# Designing a minibinder against a bacterial CoA-binding protein

The starting design was a 69-residue minibinder with three helices, modelled against a bacterial CoA-binding protein.

Target sequence: MVSKKLIDDFFKGGSFAIAGISRTGKKFGNVILKELTKKGYTLYPVHPNSDRIDGFKCYNNLSSVPKNVKSLIIVVKPDQSINIIREAAQAGIKKVWFQQGSSTTEVIKLCSEFGIEAIHGECILMFLPQLKFPHNLHKYIWKLIGKYPH

Starting binder: DEEEIDLEDQAQMLAPSFERALRRMGPEGLELAEEILRFLREMIRESDPPEFYRLLYDAMEEVRRRLAQ

Modelled complex:
Amino acid sequence: MVSKKLIDDFFKGGSFAIAGISRTGKKFGNVILKELTKKGYTLYPVHPNSDRIDGFKCYNNLSSVPKNVKSLIIVVKPDQSINIIREAAQAGIKKVWFQQGSSTTEVIKLCSEFGIEAIHGECILMFLPQLKFPHNLHKYIWKLIGKYPH
Amino acid sequence: DEEEIDLEDQAQMLAPSFERALRRMGPEGLELAEEILRFLREMIRESDPPEFYRLLYDAMEEVRRRLAQ
């Protein structure tokens, strides 16, 4: 169950590691990287095989990301998420956003075992505290998705 | 890059979620679908590259058509 407070707290930190950025620049992680950066967030892309993507410096693992970064955005197919979460736990990550399509029940249970707060099943772009996004639409998006009224 | 999420796959995951929610709203659902389309059109204009927003716009236009039948 995901609450407005959980989402607001995720964005409050202002900086995130992000996994799932393609070297081609053409996958959904690349859209997230660009959109959040444009909104003033600081993102640290993690890619095991590239030092730079879309003009951003990449970190080859989560351990090399600055230690004060406690939040992670995961934008990969589900079979990769387990390994990323094990690495995240070792790196001291405390909060994770699993992009819609990136999680399984198994990986969410693993987050709980490591004490990692997980947001899942939602597209992060739909919940940005956007300055230009009509405020009415945020309210309706919460109602529309139908996952939070419990 | 087989492990990364494609733009089209993401749009195809989002559009059905929006449609389901919009149908639950009854008559207001069509009006909100039109607001979503206006927002997506603005995102297309503002984004570089705008491909994801175009894909989602196209999927949501089909949703609007179904809601309007």

The binder's N-terminal loop lay along target S22, K27 and K77, with I5 against target F28, V75 and V76. Helix 1 ran past target Q99, Q100, M126 and L144. Helix 2 met target F133, P134, L137 and Y140, while helix 3 touched target F28 and E35.

All structures and outcomes were computed rather than measured, with each change judged from the predicted interface. Substitutions always refer to the binder, and each design was compared with the template, the best design up to that point.

## I5→V/L14→M/M43→F

This design came out behind in the prediction. Binder V5 and M14 kept their predecessors' partners, and F43 in helix 2 reached target L131 and F133. However, binder Q10 and M13 lost their hydrogen bonds to the target's Q99–Q100 segment, which may have outweighed the new packing.

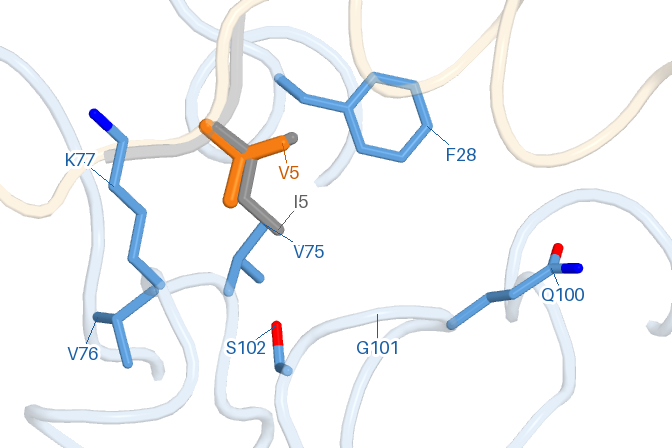
I5→V near target F28, V75 and V76, with the old side chain gray, the new one orange and target residues blue. Here and below, any dashes link polar atoms that lie close in one sampled model; the text follows the consensus of the predictions, so the two can differ.

## E4→M/S17→I/Y53→N

The modelled interface deteriorated sharply. Binder M4 added contact with target I21, and I17 remained peripheral. In helix 3, N53 gave up the tyrosine's packing and hydrogen bond with target E35, plausibly because it was too short. A new salt bridge from binder D48 to target K34 did not compensate.

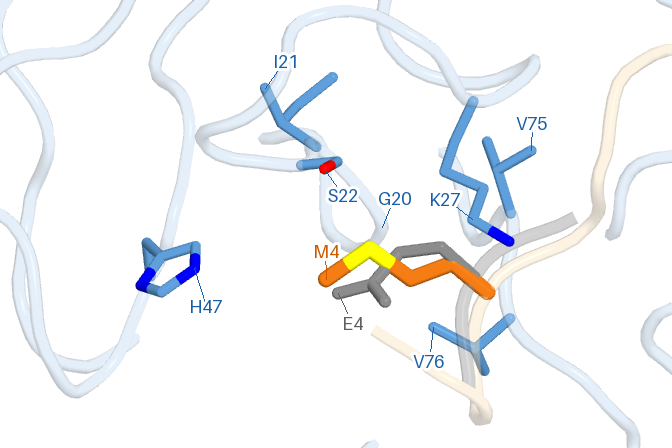
E4→M beside target G20, I21, S22 and K27.

## E2→D/L14→A

This pair was predicted to bind much more weakly. Binder D2 preserved the backbone hydrogen bond to target K77, but A14 no longer reached target C123 and M126. The likelier cause was therefore position 14, where a methyl group could not cover the hydrophobic patch that leucine had.

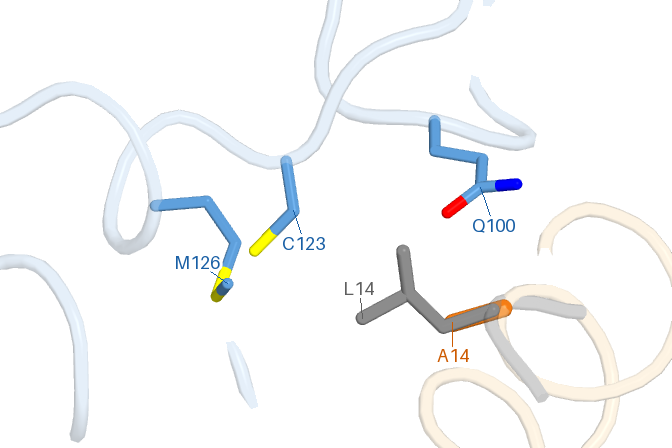
L14→A with target Q100, C123 and M126.

## D6→S/L32→I/D48→E

The prediction was essentially unchanged. Binder S6 lost the salt bridge to target K27, I32 kept target Y140 but released L144, and position 48 still had no stable partner. Neither lost contact appeared essential, and the template stayed as it was.

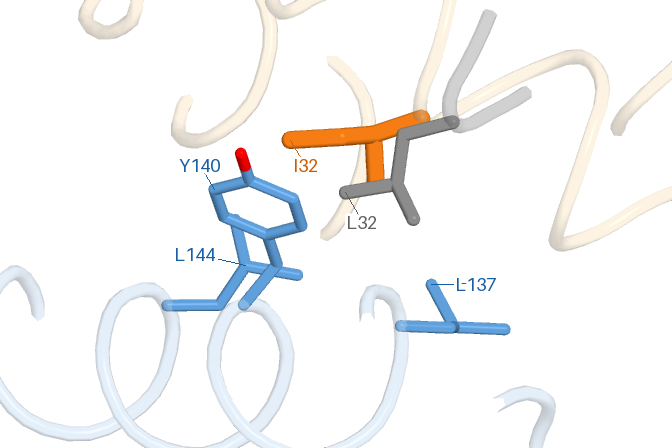
L32→I near target L137, Y140 and L144.

## E3→D/M25→Q/I36→F

The modelled interface improved, and this design became the template. In helix 2, I36 had only grazed the target, whereas the larger F36 packed against target M126 and L137. Binder D3 kept its backbone hydrogen bond to target K77, despite sitting near the like-charged D79, and Q25 stayed marginal. Better hydrophobic filling was a plausible explanation, although F36 was not tested alone.

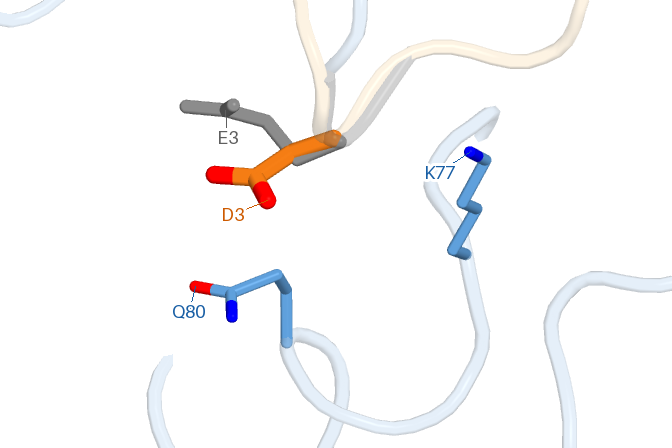
E3→D beside target K77 and Q80.

## D3→H/I5→V/E35→K

Predicted binding weakened. Binder H3 removed the like-charge approach to target D79, and V5 retained the isoleucine's partners. In helix 2, K35 lost the glutamate's hydrogen bond to target N136 and most of its contact with L137. Backbone hydrogen bonds from binder D1 and E46 also disappeared, so the cost could have been spread over several sites.

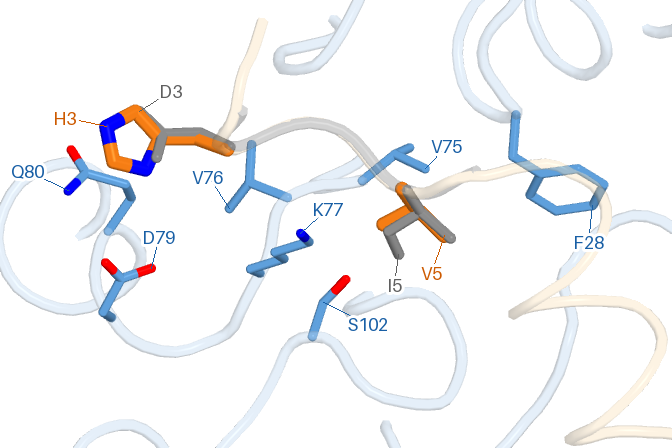
I5→V and D3→H among target F28, V75, V76, K77, D79 and Q80.

## L7→N/R24→F/F52→Q

This combination fell far behind in the prediction, and the binder shifted on the target. Binder N7 hydrogen-bonded to the backbone of target F28 but stopped packing on K27, while Q52 lost target F28 and V31 entirely. Binder F24 found new partners in target K4, I7 and F127. Placing polar groups around the target's F28 ring probably loosened the original pose, though F24 may also have drawn it away.

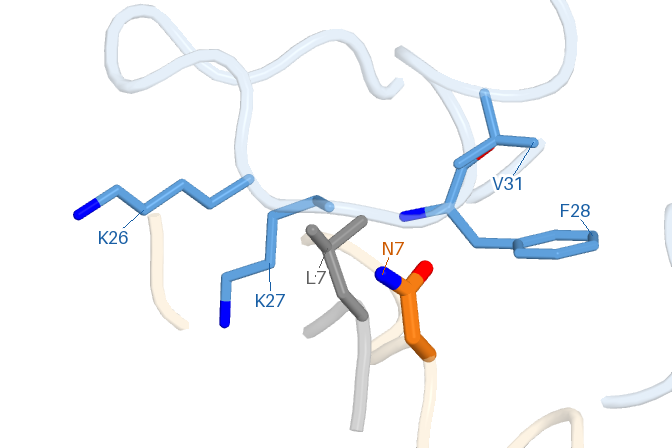
L7→N near target K26, K27, F28 and V31.

## D1→S/E2→P/P49→S

These substitutions came out ahead in the prediction and were carried forward. Binder S1 gave up the aspartate's hydrogen bonds, but binder E4 took over the one to target S22. Binder P2 kept the backbone bond to target K77 and may have stiffened the loop. Near helix 3, binder S49 settled against target V31, and S47 hydrogen-bonded to target E35. Either region could have supplied the gain.

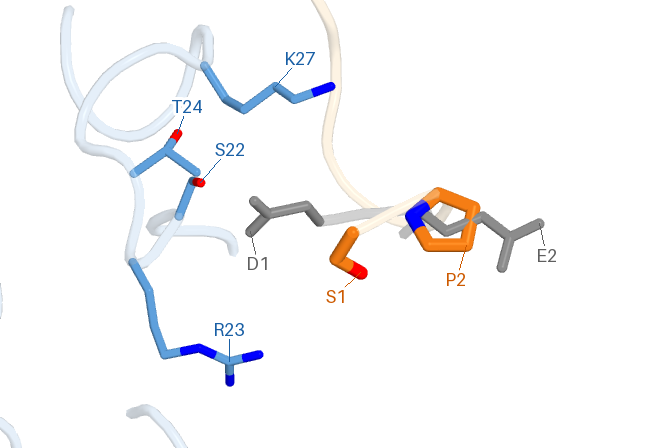
D1→S and E2→P near target S22, R23, T24 and K27.

## S1→T/L7→W/S17→D

The design was predicted to bind far worse. Binder T1 remained marginal, W7 spread onto target K26 and V31, and D17 hydrogen-bonded to target Q100. Meanwhile, binder E4 lost target S22 and binder F52 lost target L125. The bulky indole may have displaced its neighbours, so added local contact was a poor guide to the whole interface.

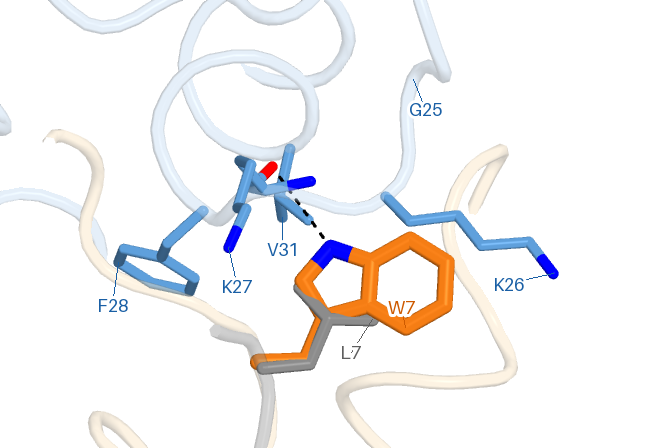
L7→W against target K26, K27, F28 and V31.

## E4→T/Q10→L/L14→F

The modelled interface deteriorated greatly, and the binder could no longer be placed reliably. In the template, binder E4 had hydrogen-bonded to target S22, Q10 to target Q99 and Q100, and L14 had rested on target C123 and M126. Leucine cannot make glutamine's side-chain hydrogen bonds, and phenylalanine might have crowded its site, but no structure could settle the cause.

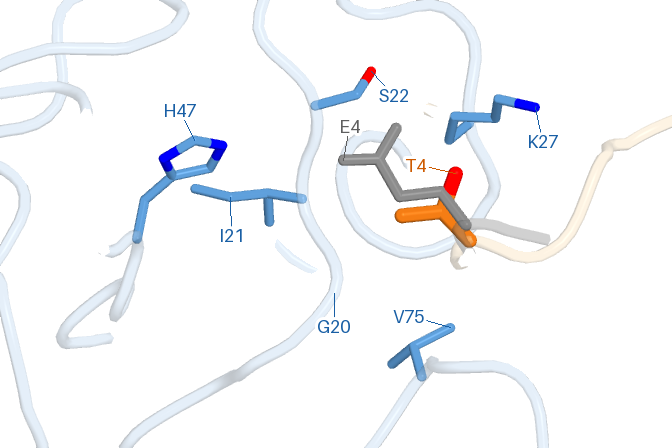
E4→T with target G20, S22 and K27.

## I5→T/E46→V/D48→N

This design ranked far behind in the prediction, again without a trustworthy pose. Binder E46 had contacted target K38 through a backbone hydrogen bond, and D48 had been peripheral. Threonine at position 5 would bring a hydroxyl to the hydrophobic site formed by target F28, V75 and V76, making it a reasonable but unproven suspect.

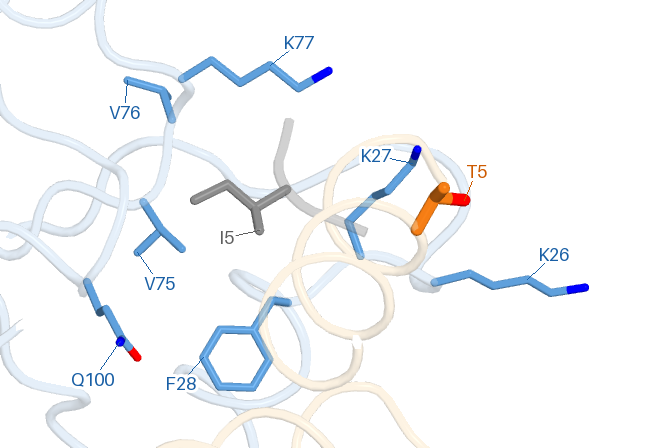
I5→T laid onto the earlier design's pose, near target F28, V75 and V76.

## D3→Q/E4→I/R24→W

Predicted binding became much weaker. Binder Q3 lost its packing on target Q80, and I4 could not hydrogen-bond to target S22. Binder W24 removed a like-charge approach to target K147 but found no lasting partner. Binder P2, I5 and D6 also lost interactions with target K77, F28 and K27, respectively, suggesting that the whole loop had been unsettled.

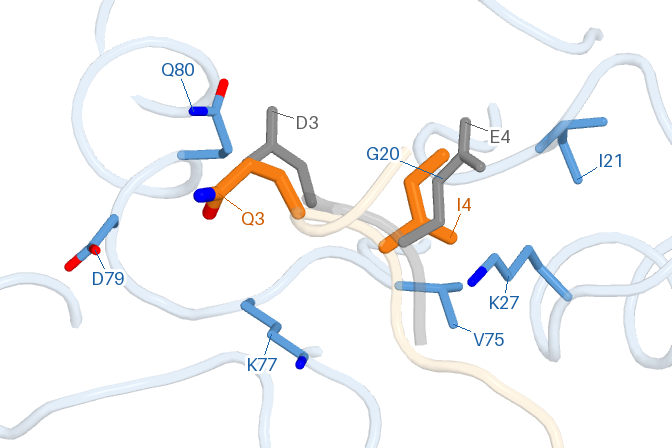
E4→I and D3→Q near target G20, K27, K77 and Q80.

## E4→H/I5→Y/F39→K

The modelled interface was far worse. Binder H4 lost target S22. Binder Y5 kept its backbone bond to target F28, but its ring packed toward K77 and G101 instead of F28 and V75, perhaps being too large for the original site. In helix 2, K39 hydrogen-bonded to the backbone of target K132 but lost P134, trading away aromatic packing.

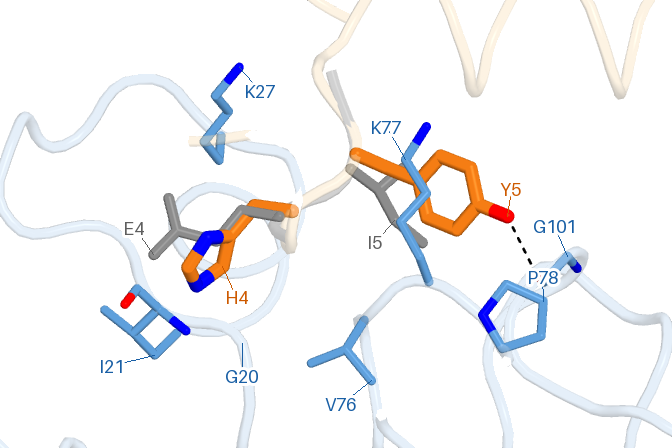
I5→Y and E4→H among target G20, K27, V76, K77 and G101.

## D3→L/E4→V/I5→A

This design was predicted to bind more weakly. Binder L3 lost the backbone bond to target K77, V4 lost target S22, and A5 kept only its backbone bond to target F28. The loop thus seemed to have shed both polar attachment and hydrophobic filling, although the contacts did not explain why it suffered less than in some other loop variants.

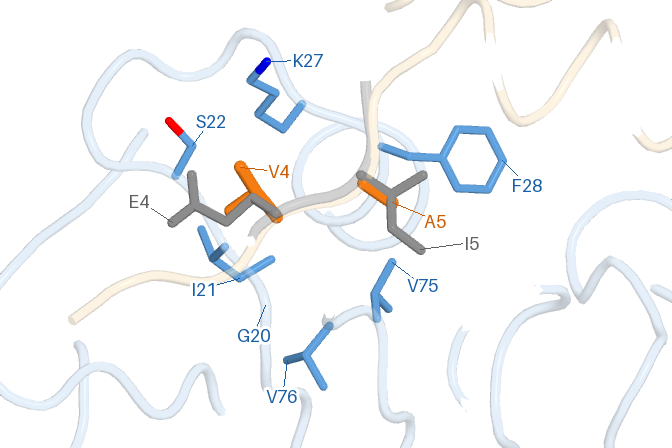
E4→V and I5→A near target S22, K27, F28, V75 and V76.

## L32→I/F39→W

The prediction came out about level, so the template was retained. Binder W39 reached target M126 and L137 and kept F133, but lost P134. Binder I32 let go of target L137, and binder L22 lost target L144. Gains and losses on this hydrophobic face may have cancelled.

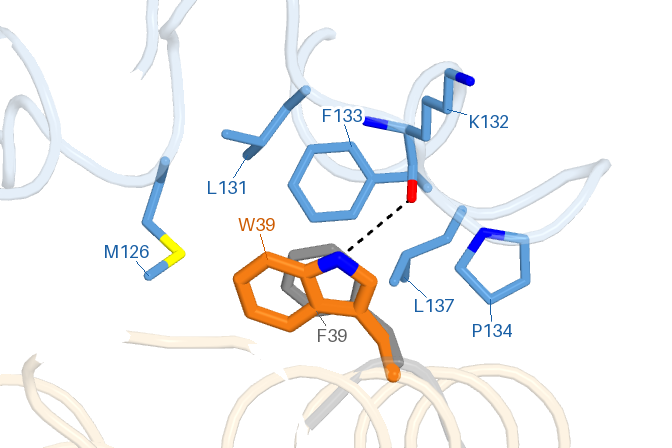
F39→W near target M126, F133, P134 and L137.

## P16→A/F39→W

This pair was predicted to bind more tightly and became the template. Here binder W39 kept target F133 and P134 while adding M126 and L131, a broad nonpolar surface suited to an indole. Binder A16 had no steady target contact, but replacing proline may have regularised helix 1, where F18 moved from target I145 to I141. Since W39 had given no gain alongside I32, it could not take sole credit.

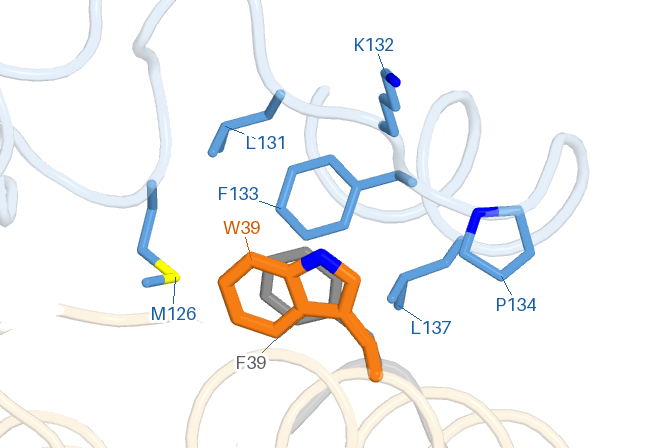
F39→W with target M126, L131, F133 and P134.

## L7→M/F18→I/A21→G

Predicted binding hardly moved, and these substitutions were not kept. Flexible M7 exchanged target F28 for K26 and V31. Binder I18 replaced the phenylalanine's contacts at target M126, I141 and L144 with I145, and G21 only brushed target L144. New hydrogen bonds from binder D48 and S49 to target E35 may have offset the reduced packing.

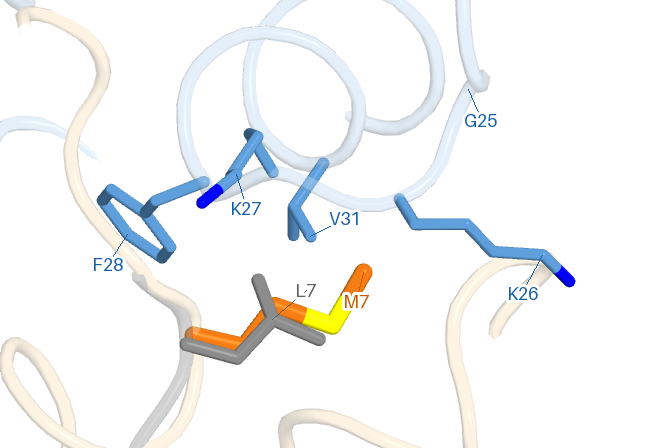
L7→M near target K26, K27, F28 and V31.

## D3→N/L32→M/F52→Y

The modelled interface was about as good as before, and the template stood. Binder N3 kept target K77 and Q80 without placing a charge near D79, and M32 still rested on target Y140. Binder Y52 kept target F28 and V31 but lost L125. Similar shapes apparently preserved enough of the fit.

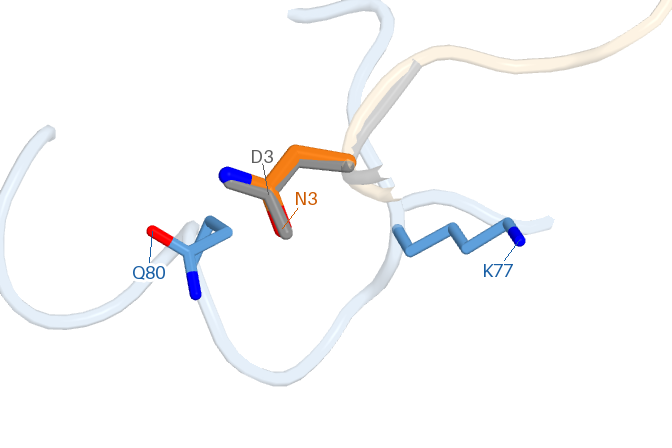
D3→N beside target K77 and Q80.

## The best design

The best design carried D1→S/E2→P/E3→D/P16→A/M25→Q/I36→F/F39→W/P49→S. It came out far ahead of the start in the prediction, with a confidently modelled interface.

Final binder: SPDEIDLEDQAQMLAASFERALRRQGPEGLELAEEFLRWLREMIRESDSPEFYRLLYDAMEEVRRRLAQ

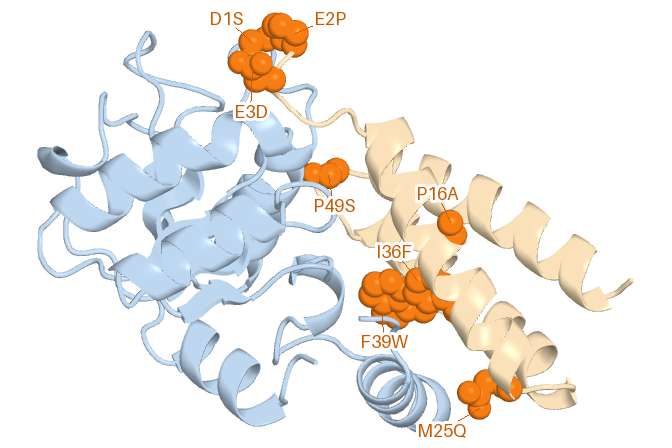
The final complex, with the target pale blue, the binder pale orange and side chains that differ from the start as orange spheres.

## What this target wants from a binder

Because substitutions came in groups, these preferences are inferences. In the binder's N-terminal loop, the predictions favored backbone hydrogen bonds to target K77 and F28, a short aspartate or asparagine at position 3, glutamate at 4 facing target S22 and K27, and isoleucine at 5 against target F28, V75 and V76. Every design that replaced binder E4 or I5 fell behind.

In helix 1, they favored leucine or methionine at 7, glutamine at 10 to hydrogen-bond with target Q99 and Q100, and leucine at 14 over target C123 and M126. Farther along, they favored aromatics: binder F36 and W39 on the surface around target M126, F133 and L137, phenylalanine or tyrosine at 52 against target F28 and V31, and Y53 beside target E35. Binder positions 6, 18, 21, 32 and 48 tolerated the changes made in designs that came out level.

The predictions argued against polar replacements at binder positions 5, 7, 39 and 52, large rings at 5, 7 and 14, and alanine at 5 or 14. They favored extra hydrophobic packing where it left the loop and the surrounding hydrogen bonds in place.